User: What surface does this nanobody cover on its target, the tail assembly chaperone from Arequatrovirus? Both chains are numbered sequentially, without an antibody numbering scheme.

Target: MASYSLDDIRAAADAKYSSTDITVDEKTTARLLNPLRLSKEKREELQGIQDRMDSEGVDQEALLAEAIMIVVDHPVKGKALLKAVAGDLAVLAQIFNTYIEGAQVGEASASAA

Starting nanobody: QVQLQESGGGLVQAGGSLRLSCAASAALSDILYVGWYRQAPGKERAAAAAAFGQLFTSAADSVKGRFTISRDNAKNTVYLQMNSLKPEDTAVYYCAAIVVDRSSTKYWGQGTQVTVSS

Predicted structure:
């Protein structure tokens, strides 16, 4: 008969819906949380960024920085990451792509309202 | 320049399903935002479903629970799975993408017709 503790279930979820960890320096790792680990409020904030991304001529650097701040585990670590990136759009885009690819498994669809 | 080409449209009876495809000439890793839009006769083009990357998706209220956006990076293709189709879903469907660049230019496909008969 199978019996699972809540801690066992949490460990399985942590492994399956893992974060994307970006080491900024020896003291700082910014952890970008899998979307299933975000609060409802944070998911709604990302929706707002998506709506703004629909406009031509949008400031991609600002929007990607905002997206990182929404998904990071701690704001101080997100700010440290963004400071180290120093406005390099290519690096921001690569951070975002790495995050997206790592979070692909089982992620929300347009039907998940 | 990014080229987008839709396919998979056609005639389907109400309650049926279709999967639209949008083939991109650029790697999807260079595409920041992708959306499916539709334009019904006599109406303005409106968003049907969108994805920021492939992580955060949205759908218009009228299609929630029925339409699902997804992508296959290996094929540089974005999909719109349309289930439980209704006559009011009849429209020309377009895909659009915004790539990573300072101009944030939006690129459009030429559209594919979806017709849902009652």
């Amino acid at each position: 008969m199978a019996s699972y503790s809540l801690d066992d279930i949490r460990a399985a979820a942590d492994a399956k819906y893992s974060s994307t960890d970006i080491t900024v320096d020896e003291k700082t790792t910014a952890r970008l949380l899998n979307p299933l680990r975000l609060s409802k409020e944070k998911r709604e904030e990302l929706q707002g960024i998506q709506d703004r991304m629909d406009s031509e001529g949008v400031d991609q650097e600002a929007l990607l920085a905002e997206a990182i701040m929404i998904v990071v585990d701690h704001p101080v670590k997100g700010k440290a990451l963004l400071k180290a990136v120093a406005g390099d759009l290519a690096v921001l885009a690569q951070i975002f792509n790495t995050y997206i690819e790592g979070a692909q498994v089982g992620e929300a669809s347009a039907s998940a309202a | 320049q990014v080229q987008l080409q839709e396919s998979g449209g056609g005639l389907v009876q109400a309650g049926g399903s279709l999967r639209l495809s949008c083939a991109a000439s650029a790697a999807l890793s260079d595409i920041l935002y992708v959306g499916w839009y539709r334009q019904a006769p006599g109406k303005e083009r409106a968003a049907a479903a969108a994805a920021f990357g492939q992580l955060f998706t949205s759908a218009a209220d009228s299609v929630k629970g029925r339409f699902t956006i997804s992508r296959d990076n290996a094929k540089n293709t974005v999909y719109l799975q349309m289930n439980s189709l209704k006559p009011e879903d009849t429209a020309v469907y377009y895909c659009a993408a915004i790539v990573v660049d300072r101009s944030s230019t939006k690129y459009w496909g030429q559209g594919t017709q979806v017709t849902v008969s009652s």

Reply: It covers a mostly helical surface, where hydrophobic target residues such as M53, L64, L89, F96 and I100 lie alongside polar Q50, D54, Q60 and N97. All structures and binding outcomes here are predictions from modeled complexes, not measurements.

User: Is binding gained or reduced with the binder mutation D101F?

Reply: Reduced, by prediction, so the start remains the running best. In CDR3, D101 hydrogen-bonds to target Q60 through its backbone. The variant has no reliable pose, and a backbone contact doesn't explain why the side chain matters.

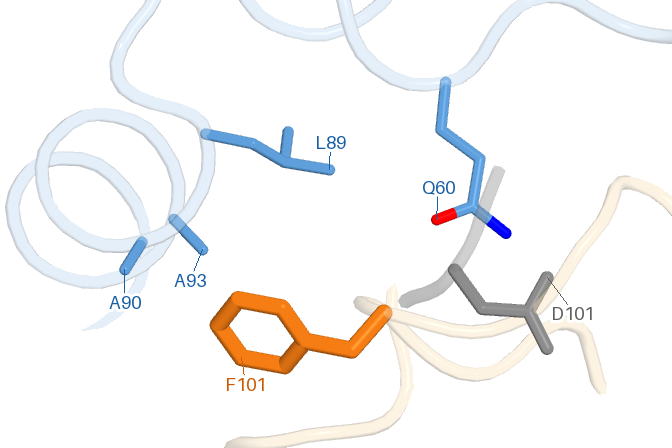
D101F near target Q60 and L89, with the old side chain gray, the new one orange and target residues blue. Dashes in these pictures mark polar contacts in a single prediction; some don't hold up in repeat predictions, and the text doesn't count them.

User: If L32K and F52I were the only differences from the running best, would binding stay the same?

Reply: No, it is predicted to decrease. L32 in CDR1 and F52 in CDR2 both rest against target M53, L64 and F96, and the variant finds no convincing placement. A charge or a lost ring may suit that greasy patch poorly.

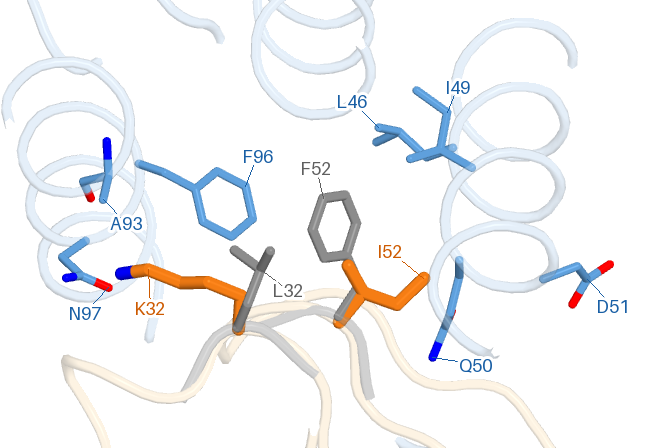
L32K and F52I overlaid on the earlier pose, near target I49, Q50 and F96.

User: Are G53D and S103A likely to hurt the interaction?

Reply: No, predicted binding stays about the same, and neither is kept. In CDR2, G53 only grazes target F96 and I100, while aspartate leans on the latter. Binder position 103 goes from no lasting contact to brushing target G57.

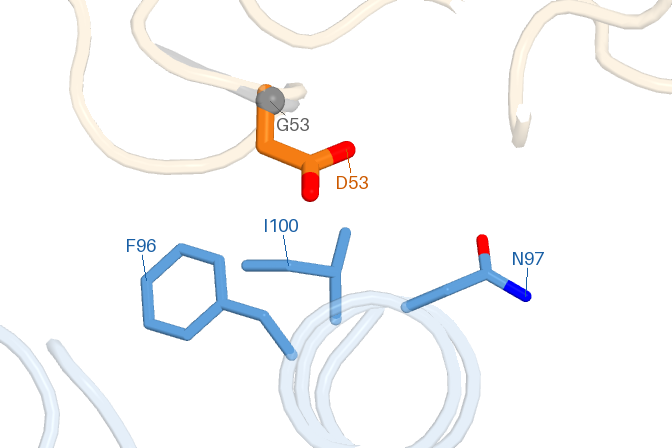
G53D beside target F96, N97 and I100.

User: Do S29Y and L55E gain or reduce binding?

Reply: They reduce predicted binding, leaving no dependable pose. Binder S29 has a backbone hydrogen bond to target N97, and binder L55 lies against target P35, Y99, I100 and A103. Glutamate plausibly fits that nonpolar site badly, though tyrosine could share the blame.

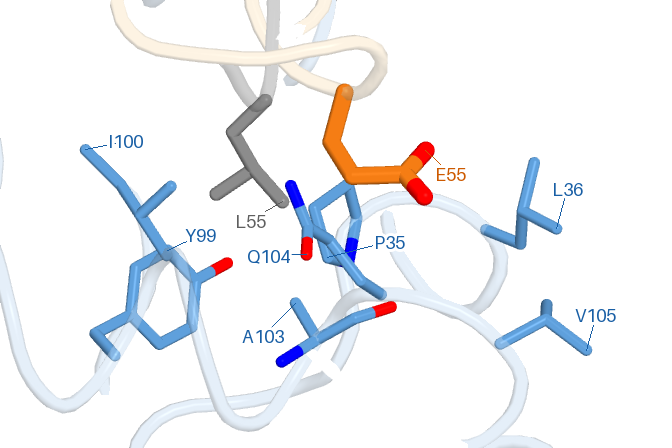
L55E near target P35, Y99, I100 and A103.

User: With G53L alone, would binding remain the same?

Reply: No, it is expected to increase, making this the running best. Leucine packs against target L64 and F96, probably filling hydrophobic space that glycine leaves empty. The gain comes despite losses elsewhere, including binder R102's salt bridge to target E61.

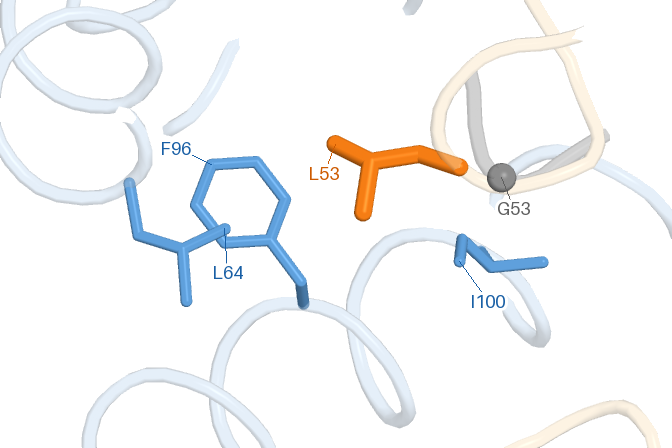
G53L among target L64, F96 and I100.

User: Would Y33R and V100I harm the interaction?

Reply: No, the prediction is that they help, and both are carried forward. In CDR1, arginine keeps tyrosine's contact with target M53 and adds a salt bridge to target D54. In CDR3, the larger isoleucine keeps target L89 and A93 and also reaches L64. Either could supply the gain.

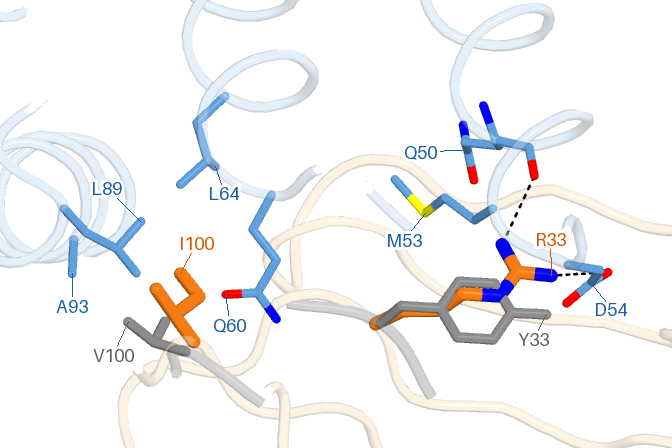
Y33R and V100I with target M53, D54, L64, L89 and A93.

User: Is binding gained or reduced with L32Y and S104F?

Reply: Greatly reduced in this prediction, so both are dropped. Binder L32 touches target Q60 and L64, and S104 in CDR3 hydrogen-bonds to that same Q60. The variant has no trustworthy pose to show what the rings do.

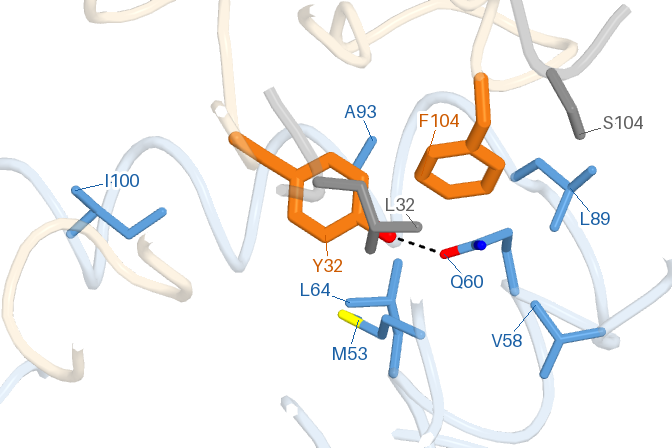
L32Y and S104F near target M53, Q60, L64 and L89.

User: Would D101W with S104G leave binding unchanged?

Reply: No, predicted binding falls sharply. Both original residues hydrogen-bond to target Q60, and the variant doesn't settle into a clear pose. Tryptophan's bulk or glycine's flexibility may disturb CDR3.

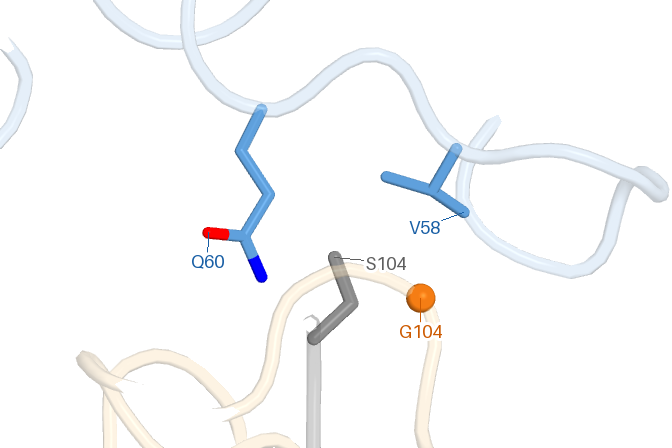
S104G overlaid on the earlier pose, near target V58 and Q60.

User: Is D101H likely to hurt?

Reply: No, the modeled interaction is about as good, and the running best stands. Histidine preserves the backbone bond to target Q60, although binder S104 loses its own bond there. Position 101 apparently needs no negative charge.

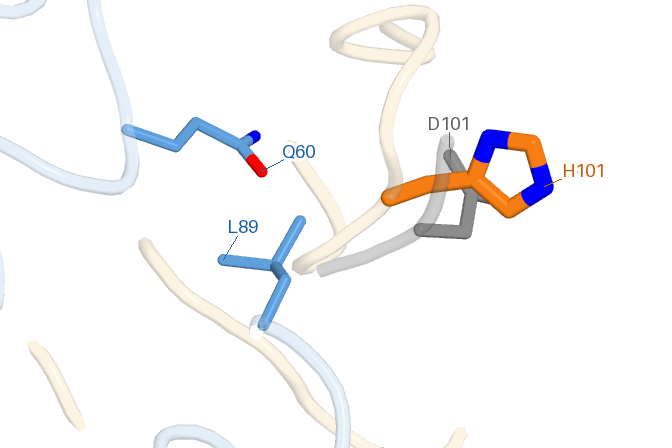
D101H beside target Q60 and L89.

User: Do S29N and V99I bring a gain or a reduction?

Reply: A predicted gain, and both join the running best. Binder position 29 has no stable contact before or after, and position 99 keeps its backbone bond to target Q60. Binder Q54 now touches target I100, but the contacts don't really explain the improvement.

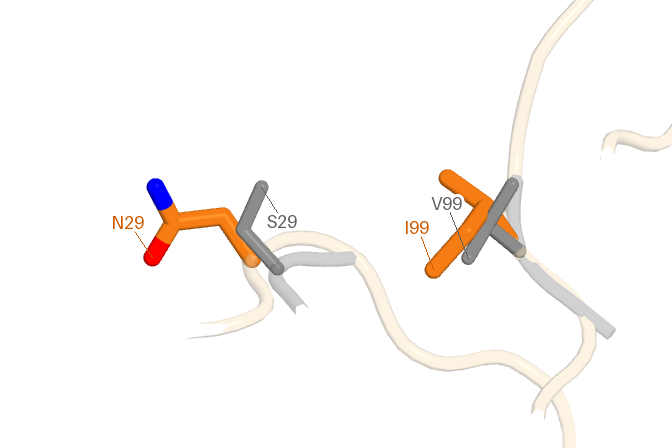
S29N and V99I, with no target residue near enough to draw.

User: If only L53I and Q54G differed, would binding hold steady?

Reply: No, a large decrease is predicted. Isoleucine keeps target F96 but trades L64 for I100, while glycine gives up glutamine's contact with target I100. Altered branching or a looser CDR2 could be responsible.

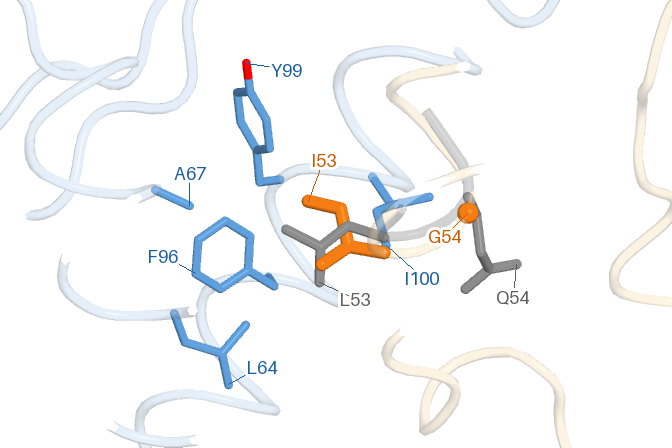
L53I and Q54G near target L64, F96 and I100.

User: Are F52L and S104Y likely to damage the interaction?

Reply: Yes, severely, according to the prediction. Leucine retains target Q50 and M53 but loses the ring's reach to L46, I49 and A67. Tyrosine replaces serine's hydrogen bond with packing on target Q60, E61, L64 and L89, while binder I99 and D101 lose their backbone bonds to Q60. Neither mutation can be singled out.

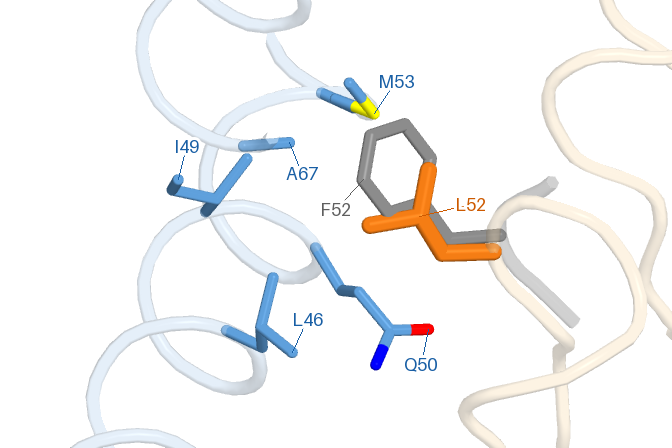
F52L with target L46, I49, Q50, M53 and A67.

User: Is binding gained or reduced with L53V and L55G?

Reply: Much reduced in the model, and the pose shifts. Valine loses leucine's hold on target L64 and F96, and glycine keeps little of the packing against target Y99, I100 and A103. These smaller residues probably leave the hydrophobic surface underfilled.

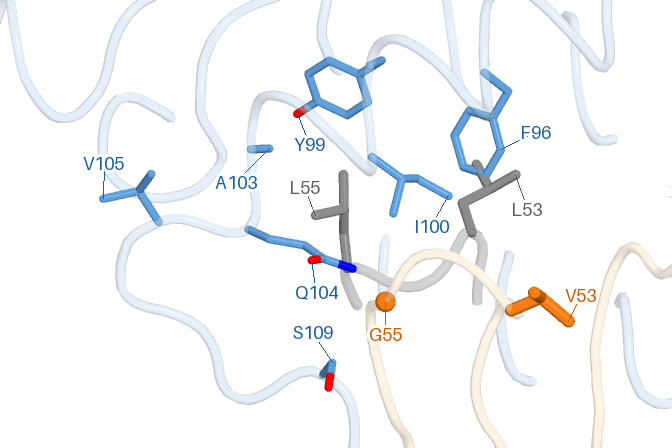
L53V and L55G near target F96, Y99, I100 and A103.

User: Would L32Y and S104F, applied to the present running best, leave binding the same?

Reply: No, predicted binding increases, and both are kept. Tyrosine preserves leucine's packing on target M53 and L64 and hydrogen-bonds to Q60. Phenylalanine exchanges serine's bond for packing against target Q60, E61 and L89. This pair fares far worse without S29N and V99I, so its effect may depend on that background, or the predictions may simply vary.

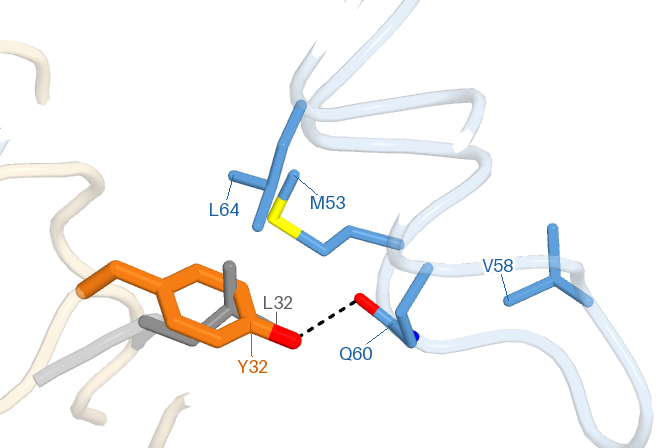
L32Y beside target M53, Q60 and L64.

User: Should D30F and F56L be expected to hurt?

Reply: Yes, predicted binding suffers badly. Phenylalanine at binder position 30 cannot make aspartate's hydrogen bond to target N97 and merely skims Q94. Leucine at 56 keeps target P35 and L46 but loses L38. Binder N29's bond to target N97 and R71's salt bridge to target E107 also disappear, so several losses may contribute.

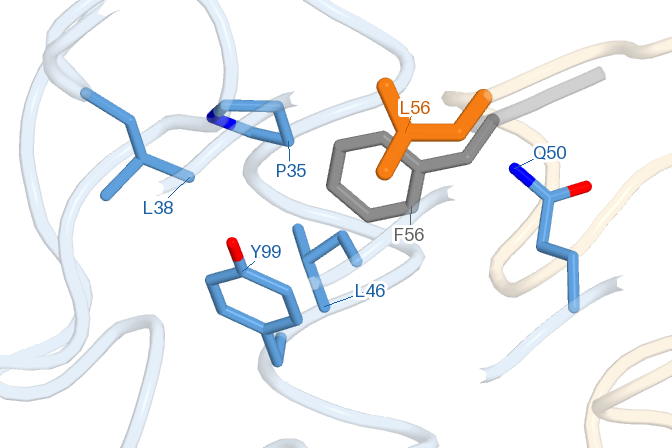
F56L with target P35, L38 and L46.

User: Do L53Y and S58I gain or reduce binding?

Reply: They reduce it greatly in the prediction, and no credible pose emerges. Binder L53 now nestles against target F96, Y99 and I100, while S58 hardly reaches target Q47 and Q50. Tyrosine may be too large, though isoleucine isn't ruled out.

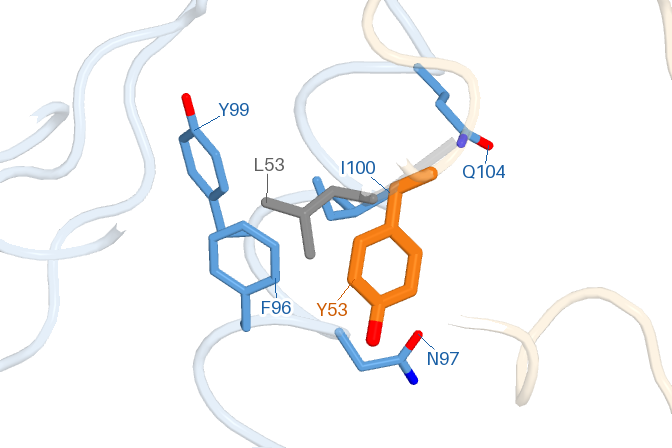
L53Y near target F96, Y99 and I100.

User: With I100F and F104L as the only differences, would binding be the same?

Reply: No, it is predicted to drop steeply. Phenylalanine at binder position 100 keeps target L64 and A93 but trades L89 and L92 for F96. Leucine at 104 keeps the ring's partners and adds target L64. Binder N29 and D30 both lose their bonds to target N97, suggesting that repacking CDR3 unsettles CDR1.

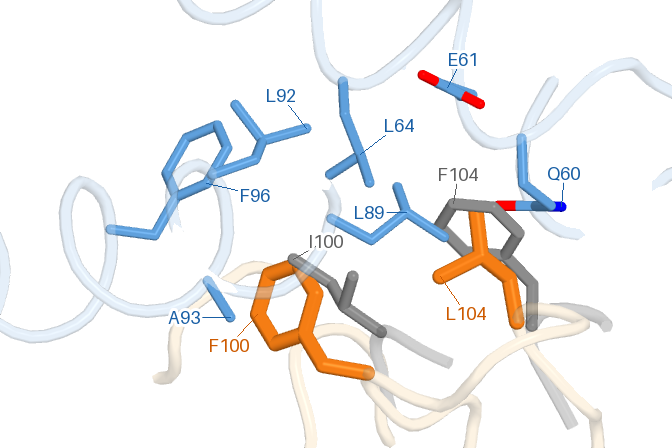
I100F and F104L among target Q60, L64, L89, L92 and F96.

User: Which design is best overall?

Reply: The one carrying S29N, L32Y, Y33R, G53L, V99I, V100I and S104F. Its interface is confidently modeled, and its predicted binding is far better than the start's.

Final nanobody: QVQLQESGGGLVQAGGSLRLSCAASAALNDIYRVGWYRQAPGKERAAAAAAFLQLFTSAADSVKGRFTISRDNAKNTVYLQMNSLKPEDTAVYYCAAIIIDRSFTKYWGQGTQVTVSS

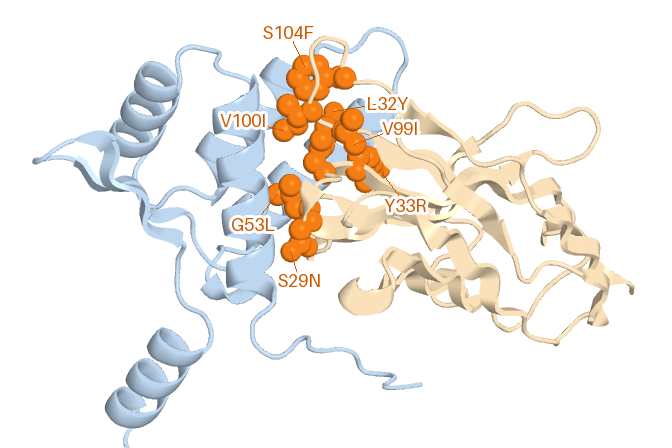
The final complex, with the target pale blue, the binder pale orange and changed side chains as orange spheres.

User: What does this target want from a binder?

Reply: The predictions favor well-fitted hydrophobic side chains. Leucine at binder position 53, against target F96, Y99 and I100, is the only gain isolated by a single mutation. Binder F52, L55 and F56 extend that packing, while binder I100 and F104 cover the area around target L89.

They also favor polar partners nearby: binder R33 and framework Y37 for target D54, binder Y32 for target Q60, binder N29 and D30 for target N97, and framework R71 for target E107.

They disfavor variants that shrink binder positions 52 through 56, put charge at 32 or 55, or place large rings at 30, 53, 100 or 101. Most of that evidence comes from paired mutations, so each warning is tentative and may depend on the surrounding sequence.